The target is the terminase small subunit: MKKTDTKIKNAQKERELIKKDLIEQLNKKGAIQQFYISLVDDYLSLWDMKNALIEDIELRGVSIEWNNGGGQQGRKKNDSIAELNKTNAQMLKILSELGLRGADIKAVEEDEEL

The starting binder is a nanobody, numbered sequentially along its chain: EVQLVESGGGLVQAGGSLRLSCAASGSVSEMVISRWYRQAPGKQRELVASIGSDGSTNYVDSVKGRFTISRDNAENTLYLQMNSLKPEDTAVYYCWDIIEGYRTRIYWGQGTQVTVSS

The two are predicted to dock like this:
């Protein structure tokens, strides 16, 4: 209970740090437009989903039992594994659309004026 | 829904002072980046001052030393203190904010007129 509350607070702090960093990077490159701000929110929504999928895999494992109730049963991959991979791929695509890959970020910092 | 309401504009003689306010109302969690813009008649809207997520401030050269941007996060209010006003400061002043709520969005105020008489 108390450890779960601390974990939620720490995740919320990390989430806010990521959001503000992304917005500040867009600000530095002069790319503050509503479209890009909306993509930052989408990225954080996927970040939330990614963490939920990781938690499910930790709890249920990578292989789970199934039973259709009609006498068939077996083991299958946890569906969260495939969804995690898709979520991670979409997060990387959003970073690319924002121009915030490593090379793009380095170029912006070199051109920054104080 | 979030609304930005500017106040504090008006007519002032050269050398005088005005303080503009921009209050955010509605479901506001935090003002992230805040800016003041101005638009003089016949000219393009230009950035005057900004305050970033870390509280750092920036000003256009023509107002440095005369204008001060500040923000009260507890009251969700952005300010512009304008001192030593000049006729060339005459413009409609707009606040602009990136605000967290249910979604993060960019908002513009409707503008407040500042007129500096010589």
């Amino acid at each position: 209970m108390k450890k779960t509350d601390t974990k939620i607070k720490n995740a919320q702090k990390e989430r806010e740090l990521i959001k503000k960093d992304l917005i500040e990077q867009l600000n530095k490159k002069g790319a503050i437009q509503q479209f890009y701000i909306s993509l930052v929110d989408d990225y954080l929504s996927l970040w939330d989903m990614k963490n939920a999928l990781i938690e499910d895999i930790e709890l249920r494992g990578v292989s789970i039992e199934w039973n259709n109730g009609g006498g068939q049963q077996g083991r299958k991959k946890n569906d969260s594994i495939a969804e995690l991979n898709k979520t991670n791929a979409q997060m990387l695509k959003i970073l690319s659309e924002l121009g915030l890959r490593g090379a793009d970020i380095k170029a912006v910092e070199e051109d920054e004026e104080l | 829904e979030v609304q930005l309401v500017e106040s504090g504009g008006g007519l002032v003689q050269a050398g005088g002072s005005l303080r503009l306010s921009c209050a955010a109302s509605g479901s506001v969690s935090e003002m992230v980046i805040s800016r003041w813009y101005r638009q003089a008649p016949g000219k393009q809207r230009e950035l005057v001052a900004s305050i970033g997520s870390d509280g750092s401030t920036n000003y256009v050269d023509s107002v440095k030393g005369r204008f001060t941007i500040s923000r009260d996060n507890a009251e969700n209010t952005l300010y512009l203190q304008m001192n030593s006003l000049k006729p060339e400061d005459t413009a409609v002043y707009y606040c602009w904010d990136i605000i967290e709520g249910y979604r993060t969005r960019i908002y513009w105020g409707q503008g407040t007129q500042v007129t500096v008489s010589s």

All structures and effects on binding here are computed estimates, and none has been tested experimentally.

We begin with glycine 52 to serine in the binder, which is predicted to bind more tightly than the starting design. Gly52, in CDR2, makes no steady contact with the target, whereas serine grazes the target's Glu24 and Asn27. A small hydroxyl group plausibly suits these polar neighbours, though such light contact explains little. We carry Ser52 forward, and this variant becomes the running best.

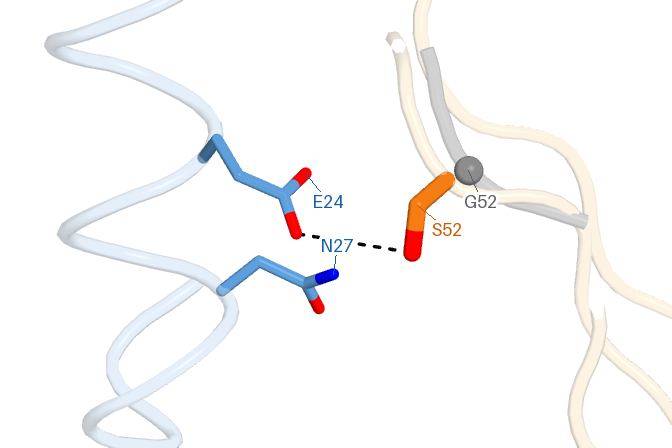
Glycine 52 to serine, with the old residue in gray, the new side chain in orange, and the target's Glu24 and Asn27 in blue. Here and below, any dashes link polar atoms that lie close in one sampled model; some don't hold up in repeat predictions, and the text doesn't count them.

With arginine 103 to leucine, the binder is expected to associate far less readily than the running best. Arg103, in CDR3, lies against the target's Asp41 and forms salt bridges with both Asp41 and Asp42. The leucine variant cannot be placed reliably on the target, probably because a hydrocarbon side chain offers this acidic patch no charge partner. We keep arginine.

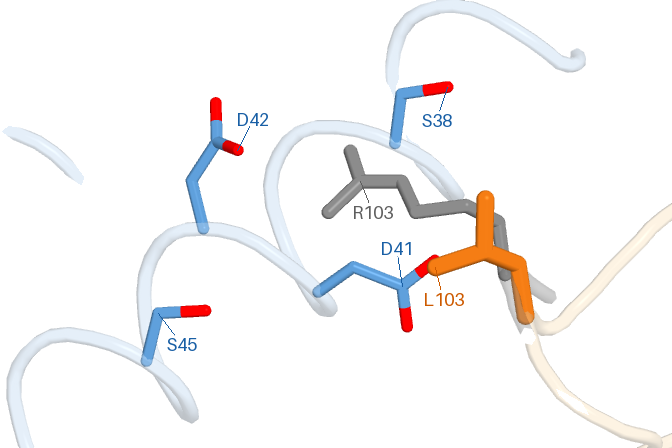
Arginine 103 to leucine, beside the target's Ser38, Asp41, Asp42 and Ser45.

For isoleucine 106 to proline, the predicted interface is far worse than that of the running best. Ile106, also in CDR3, rests against the target's Ile32, Gln33, Gln34 and Ile37 and makes a backbone hydrogen bond to Gln34. With proline, no convincing complex emerges. Proline restricts the backbone and lacks an amide hydrogen, so it could disturb both the packing and that bond. Isoleucine stays.

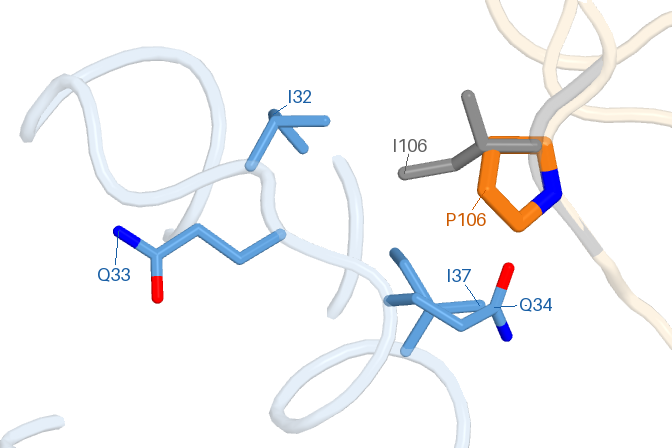
Isoleucine 106 to proline, overlaid on the earlier pose near the target's Ile32, Gln33, Gln34 and Ile37.

Threonine 104 to valine, compared with the running best, produces looser predicted binding. This CDR3 edit swaps a hydroxyl for a methyl group. Valine still touches the target's Ile37 and keeps a backbone hydrogen bond to Asp41, but loses the side-chain bond to Asp41 and the backbone bond to Gln34. The binder's Arg103 also loses its salt bridge to the target's Asp42, and new contacts elsewhere apparently do not compensate. The hydroxyl seems to matter, and we keep threonine.

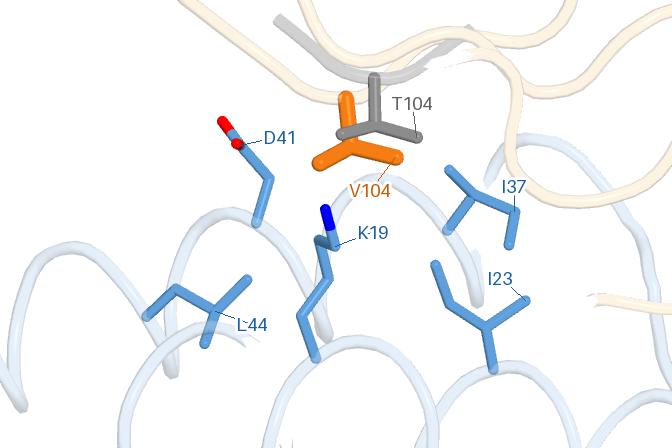
Threonine 104 to valine, among the target's Lys19, Ile23, Ile37 and Asp41.

A variant combining isoleucine 98 to proline with arginine 103 to methionine is predicted to associate far less readily than the running best. The binder's Ile98, in CDR3, normally meets the target's Ile32, but this variant has no dependable bound position. Proline may distort the loop, and methionine cannot form arginine's salt bridges. We cannot separate those effects, and neither edit is kept.

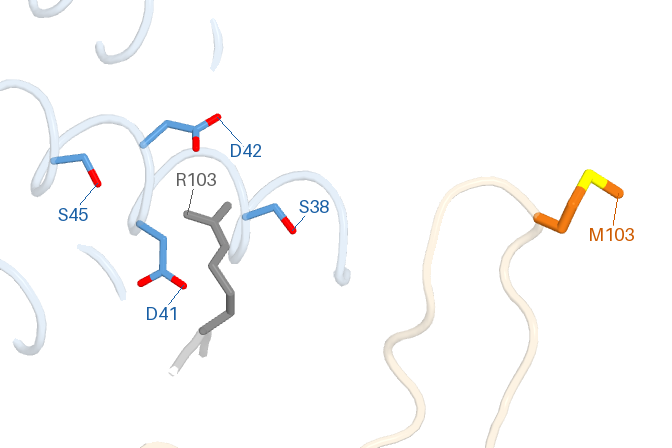
Arginine 103 to methionine, overlaid on the earlier pose near the target's Asp41 and Asp42.

For serine 52 to aspartate together with isoleucine 98 to phenylalanine, the modelled interface is far worse than that of the running best. The variant's placement is uncertain, so we reason from the old contacts. Aspartate would bring a negative charge near the target's Glu24, while phenylalanine might crowd the target's Ile32. Either could be responsible, and both are dropped.

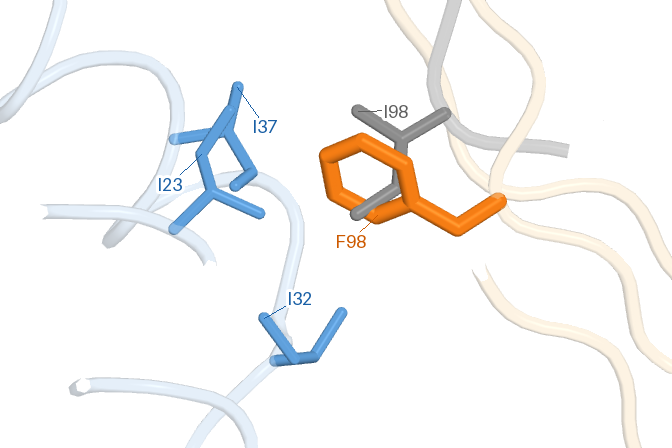
Isoleucine 98 to phenylalanine, with the target's Ile23, Ile32 and Ile37.

Valine 32 to threonine gives predicted binding about equivalent to that of the running best. The binder's Val32, in CDR1, sits against the target's Ile23, which the more polar threonine only brushes. Meanwhile the binder's Thr104 gains a hydrogen bond to the target's Lys19. These small changes may offset each other, and the running best keeps valine.

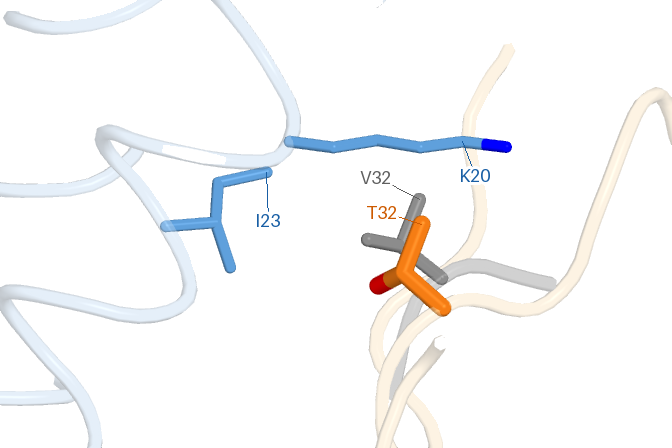
Valine 32 to threonine, beside the target's Lys20 and Ile23.

With glutamate 100 to leucine, the binder is expected to associate about as readily as the running best. Glu100, in CDR3, forms a salt bridge with the target's Lys19 but also sits near the like-charged Glu16. Leucine still leans on Lys19, while the binder's Val32 loses its packing against the target's Ile23. Removing an attraction and a repulsion together may roughly cancel out. The edit is not carried forward.

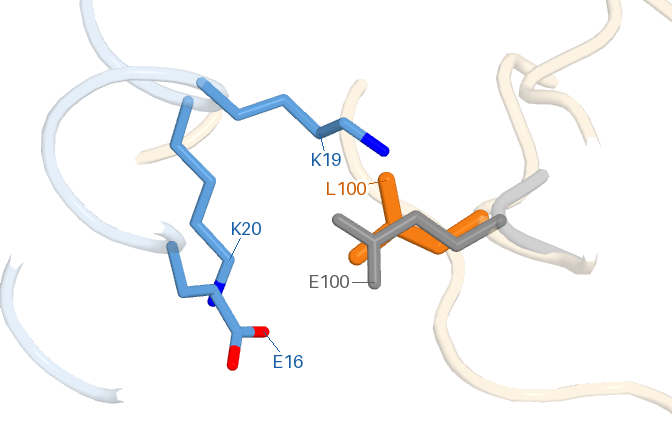
Glutamate 100 to leucine, near the target's Glu16, Lys19 and Lys20.

Pairing glutamate 100 to arginine with isoleucine 106 to leucine gives a computed interface far worse than that of the running best. No trustworthy bound arrangement is found. Arginine would put a positive charge beside the target's Lys19, and leucine's different branching may fit poorly against the target's Ile32 and Ile37. Neither is tested alone, and we keep neither.

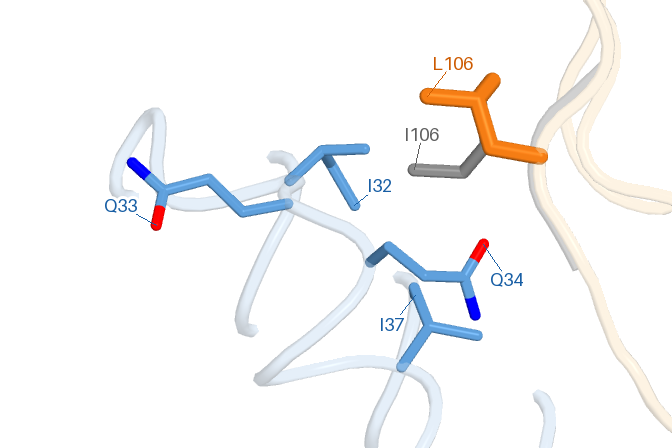
Isoleucine 106 to leucine, overlaid on the earlier pose near the target's Ile32, Gln33, Gln34 and Ile37.

Arginine 35 to tyrosine plus glutamate 100 to arginine is predicted to produce far looser binding than the running best. Arg35, in CDR1, hydrogen bonds to the target's Asn27, and a rigid ring may not reproduce that reach. Arginine at 100 again risks repelling the target's Lys19. Without a reliable complex these remain guesses, and the running best stands.

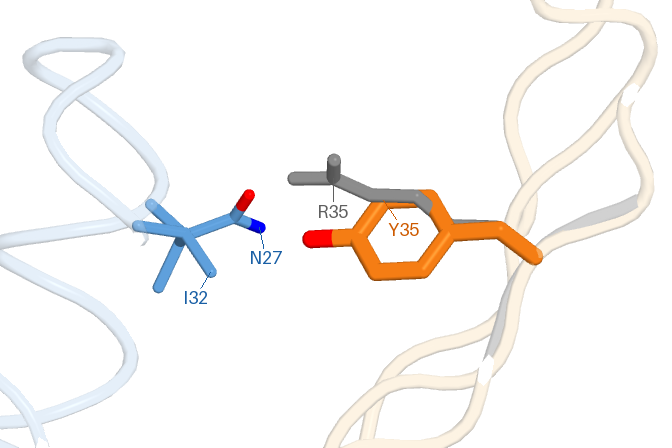
Arginine 35 to tyrosine, overlaid on the earlier pose near the target's Asn27 and Ile32.

The variant with glutamate 100 to histidine and arginine 103 to tryptophan is expected to associate far less readily than the running best. It finds no well-defined position, and it removes the charges that paired with the target's Lys19, Asp41 and Asp42. Since leucine is tolerated at 100 but not at 103, losing the arginine is the likelier cause. Both edits are set aside.

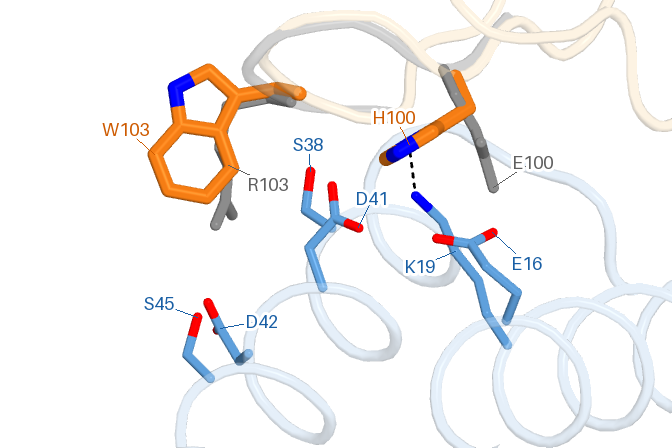
Glutamate 100 to histidine and arginine 103 to tryptophan, with the target's Glu16, Lys19, Asp41 and Asp42.

For serine 53 to arginine with threonine 104 to asparagine, the predicted interface is far worse than that of the running best. Ser53, in CDR2, hydrogen bonds to the target's Glu24, as Thr104 does to the target's Asp41. The new contacts cannot be established. Arginine may be too long despite its complementary charge, and asparagine may misplace its polar group. We retain both original residues.

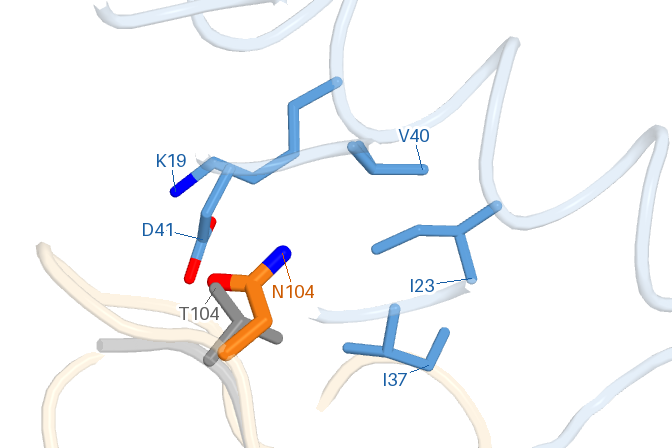
Threonine 104 to asparagine, overlaid on the earlier pose near the target's Lys19, Ile37 and Asp41.

Serine 53 to arginine, now with glutamate 100 to glutamine, produces far looser predicted binding than the running best. Again the binder cannot be docked with confidence. Glutamine gives up the salt bridge to the target's Lys19, but so does the tolerated leucine. That casts suspicion on the bulky arginine beside the target's Glu24, without isolating it. Neither edit goes forward.

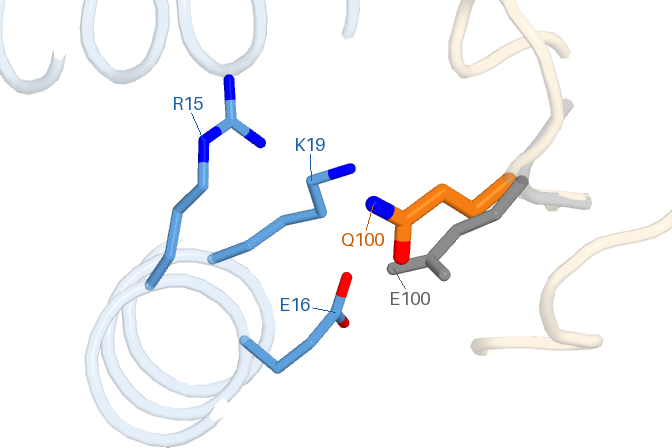
Glutamate 100 to glutamine, overlaid on the earlier pose near the target's Arg15, Glu16 and Lys19.

With methionine 31 to asparagine and serine 53 to threonine, the binder is predicted to associate more readily than the running best. Position 31, in CDR1, has no steady target contact before or after. Thr53 preserves serine's hydrogen bond to the target's Glu24 and adds packing and a backbone hydrogen bond there, while the binder's Thr104 gains a hydrogen bond to the target's Lys19. The contacts point toward threonine's extra methyl group, but the gain belongs to the pair. Both enter the running best.

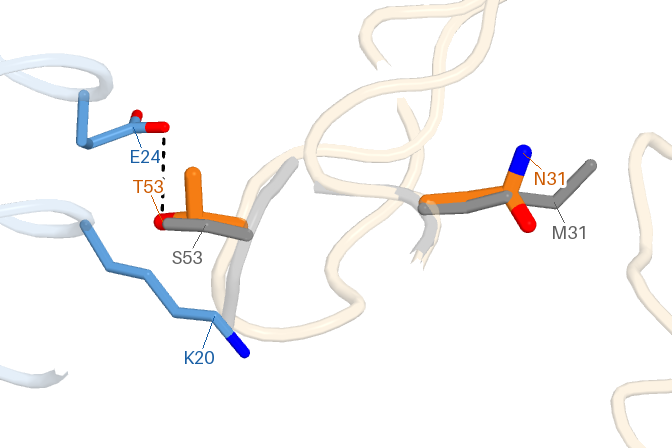
Serine 53 to threonine and methionine 31 to asparagine, with the target's Lys20 and Glu24.

For glutamate 30 to glutamine with threonine 104 to serine, the modelled interface is far worse than that of the running best. In CDR1, Glu30's salt bridge to the target's Lys20 gives way to a glancing contact. Ser104 keeps the backbone hydrogen bonds but loses packing against the target's Ile37 and the side-chain bond to Asp41. The binder's Arg103 also loses its salt bridge to Asp41, and Thr53 loses part of its hold on the target's Glu24. Either edit could contribute, and we discard both.

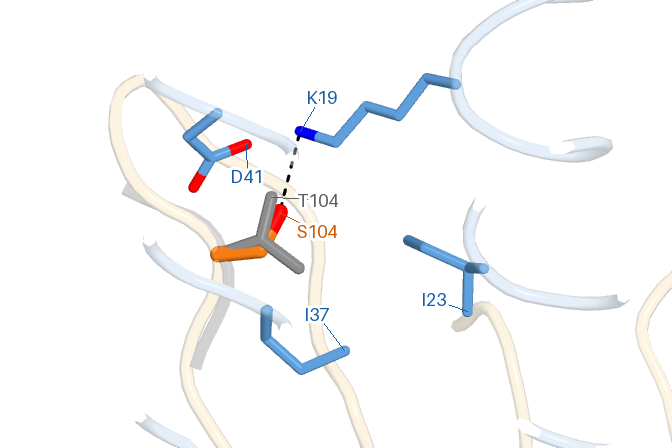
Threonine 104 to serine, among the target's Lys19, Ile23, Ile37 and Asp41.

Isoleucine 106 to valine, compared with the running best, is predicted to produce far looser binding. Valine is just one carbon smaller, yet the variant has no convincing place on the target. This suggests that isoleucine's full length is needed to cover the patch formed by the target's Ile32, Gln33, Gln34 and Ile37. Ile106 remains.

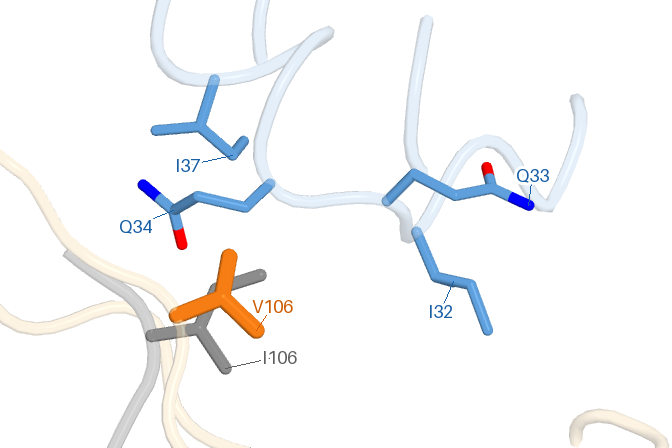
Isoleucine 106 to valine, beside the target's Ile32, Gln33, Gln34 and Ile37.

A variant carrying isoleucine 98 to tyrosine and isoleucine 106 to leucine is expected to associate far less readily than the running best. Both isoleucines touch the target's Ile32, and with them replaced the complex is poorly defined. Adding a ring at one position and moving a branch at the other may spoil their shared hydrophobic fit. We keep the isoleucines.

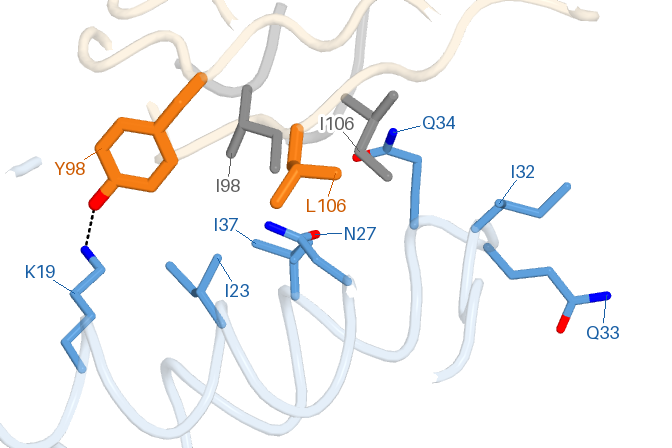
Isoleucine 98 to tyrosine and isoleucine 106 to leucine, with the target's Ile23, Ile32, Gln34 and Ile37.

For valine 32 to tyrosine, the predicted interface is better than that of the running best. Valine reaches only the target's Ile23. Tyrosine keeps that contact, lies along Lys19 and Lys20, and hydrogen bonds to Glu16. Its ring probably suits the hydrocarbon stems of the lysines, while its hydroxyl suits the carboxylate. The binder's Thr53, Thr104 and Arg105 also gain packing, though Arg103 loses a hydrogen bond to the backbone of the target's Ser38. Tyr32 is carried forward.

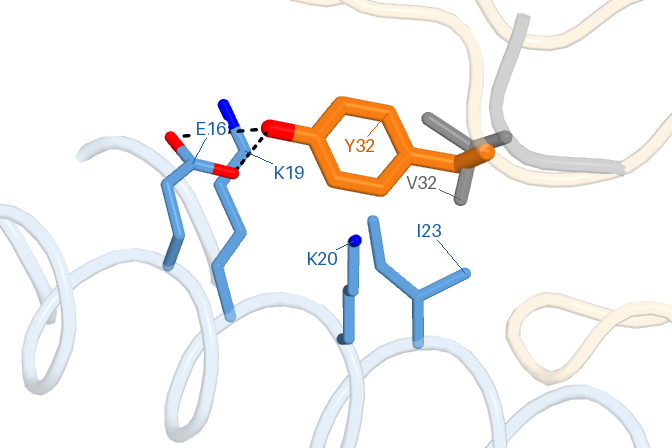
Valine 32 to tyrosine, beside the target's Glu16, Lys19, Lys20 and Ile23.

The best design overall carries Asn31, Tyr32, Ser52 and Thr53, has a confidently modelled interface, and is predicted to bind far better than the start: EVQLVESGGGLVQAGGSLRLSCAASGSVSENYISRWYRQAPGKQRELVASISTDGSTNYVDSVKGRFTISRDNAENTLYLQMNSLKPEDTAVYYCWDIIEGYRTRIYWGQGTQVTVSS

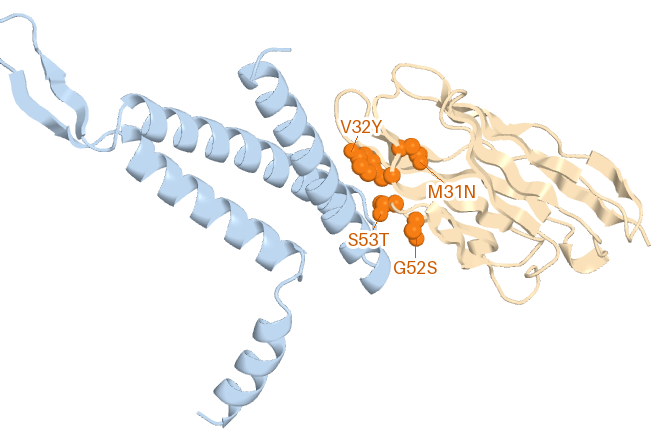
The whole final complex, with the target in pale blue, the binder in pale orange, and side chains that differ from the start as orange spheres.

So what does this target want from a binder? The predictions favor a CDR3 that matches both charge and shape. Binder position 103 calls for a positive side chain, here arginine, facing the target's Asp41 and Asp42. Position 104 favors threonine, which offers a hydroxyl to the target's Asp41 and packing to Ile37. Isoleucines at 98 and 106, alongside the binder's unedited Trp96, cover the target's Ile32 and its surroundings, with the clearest evidence at 106.

Along the target's helical stretch from Glu16 to Asn27, the predictions favor side chains that both pack and hydrogen bond: tyrosine at binder position 32 and, tested only with Asn31, threonine at 53. Serine is preferred to glycine at 52, and the binder's Ile33 and Arg35 hold the target's Asn27. Binder position 100 is more forgiving, since leucine can replace its glutamate with little predicted change.

The predictions argue against removing the charge at binder position 103, removing the hydroxyl at 104, or putting valine or proline at 106. Proline or aromatic rings at 98 and arginine at 53 or 100 also look unfavorable, though that evidence comes only from combined edits.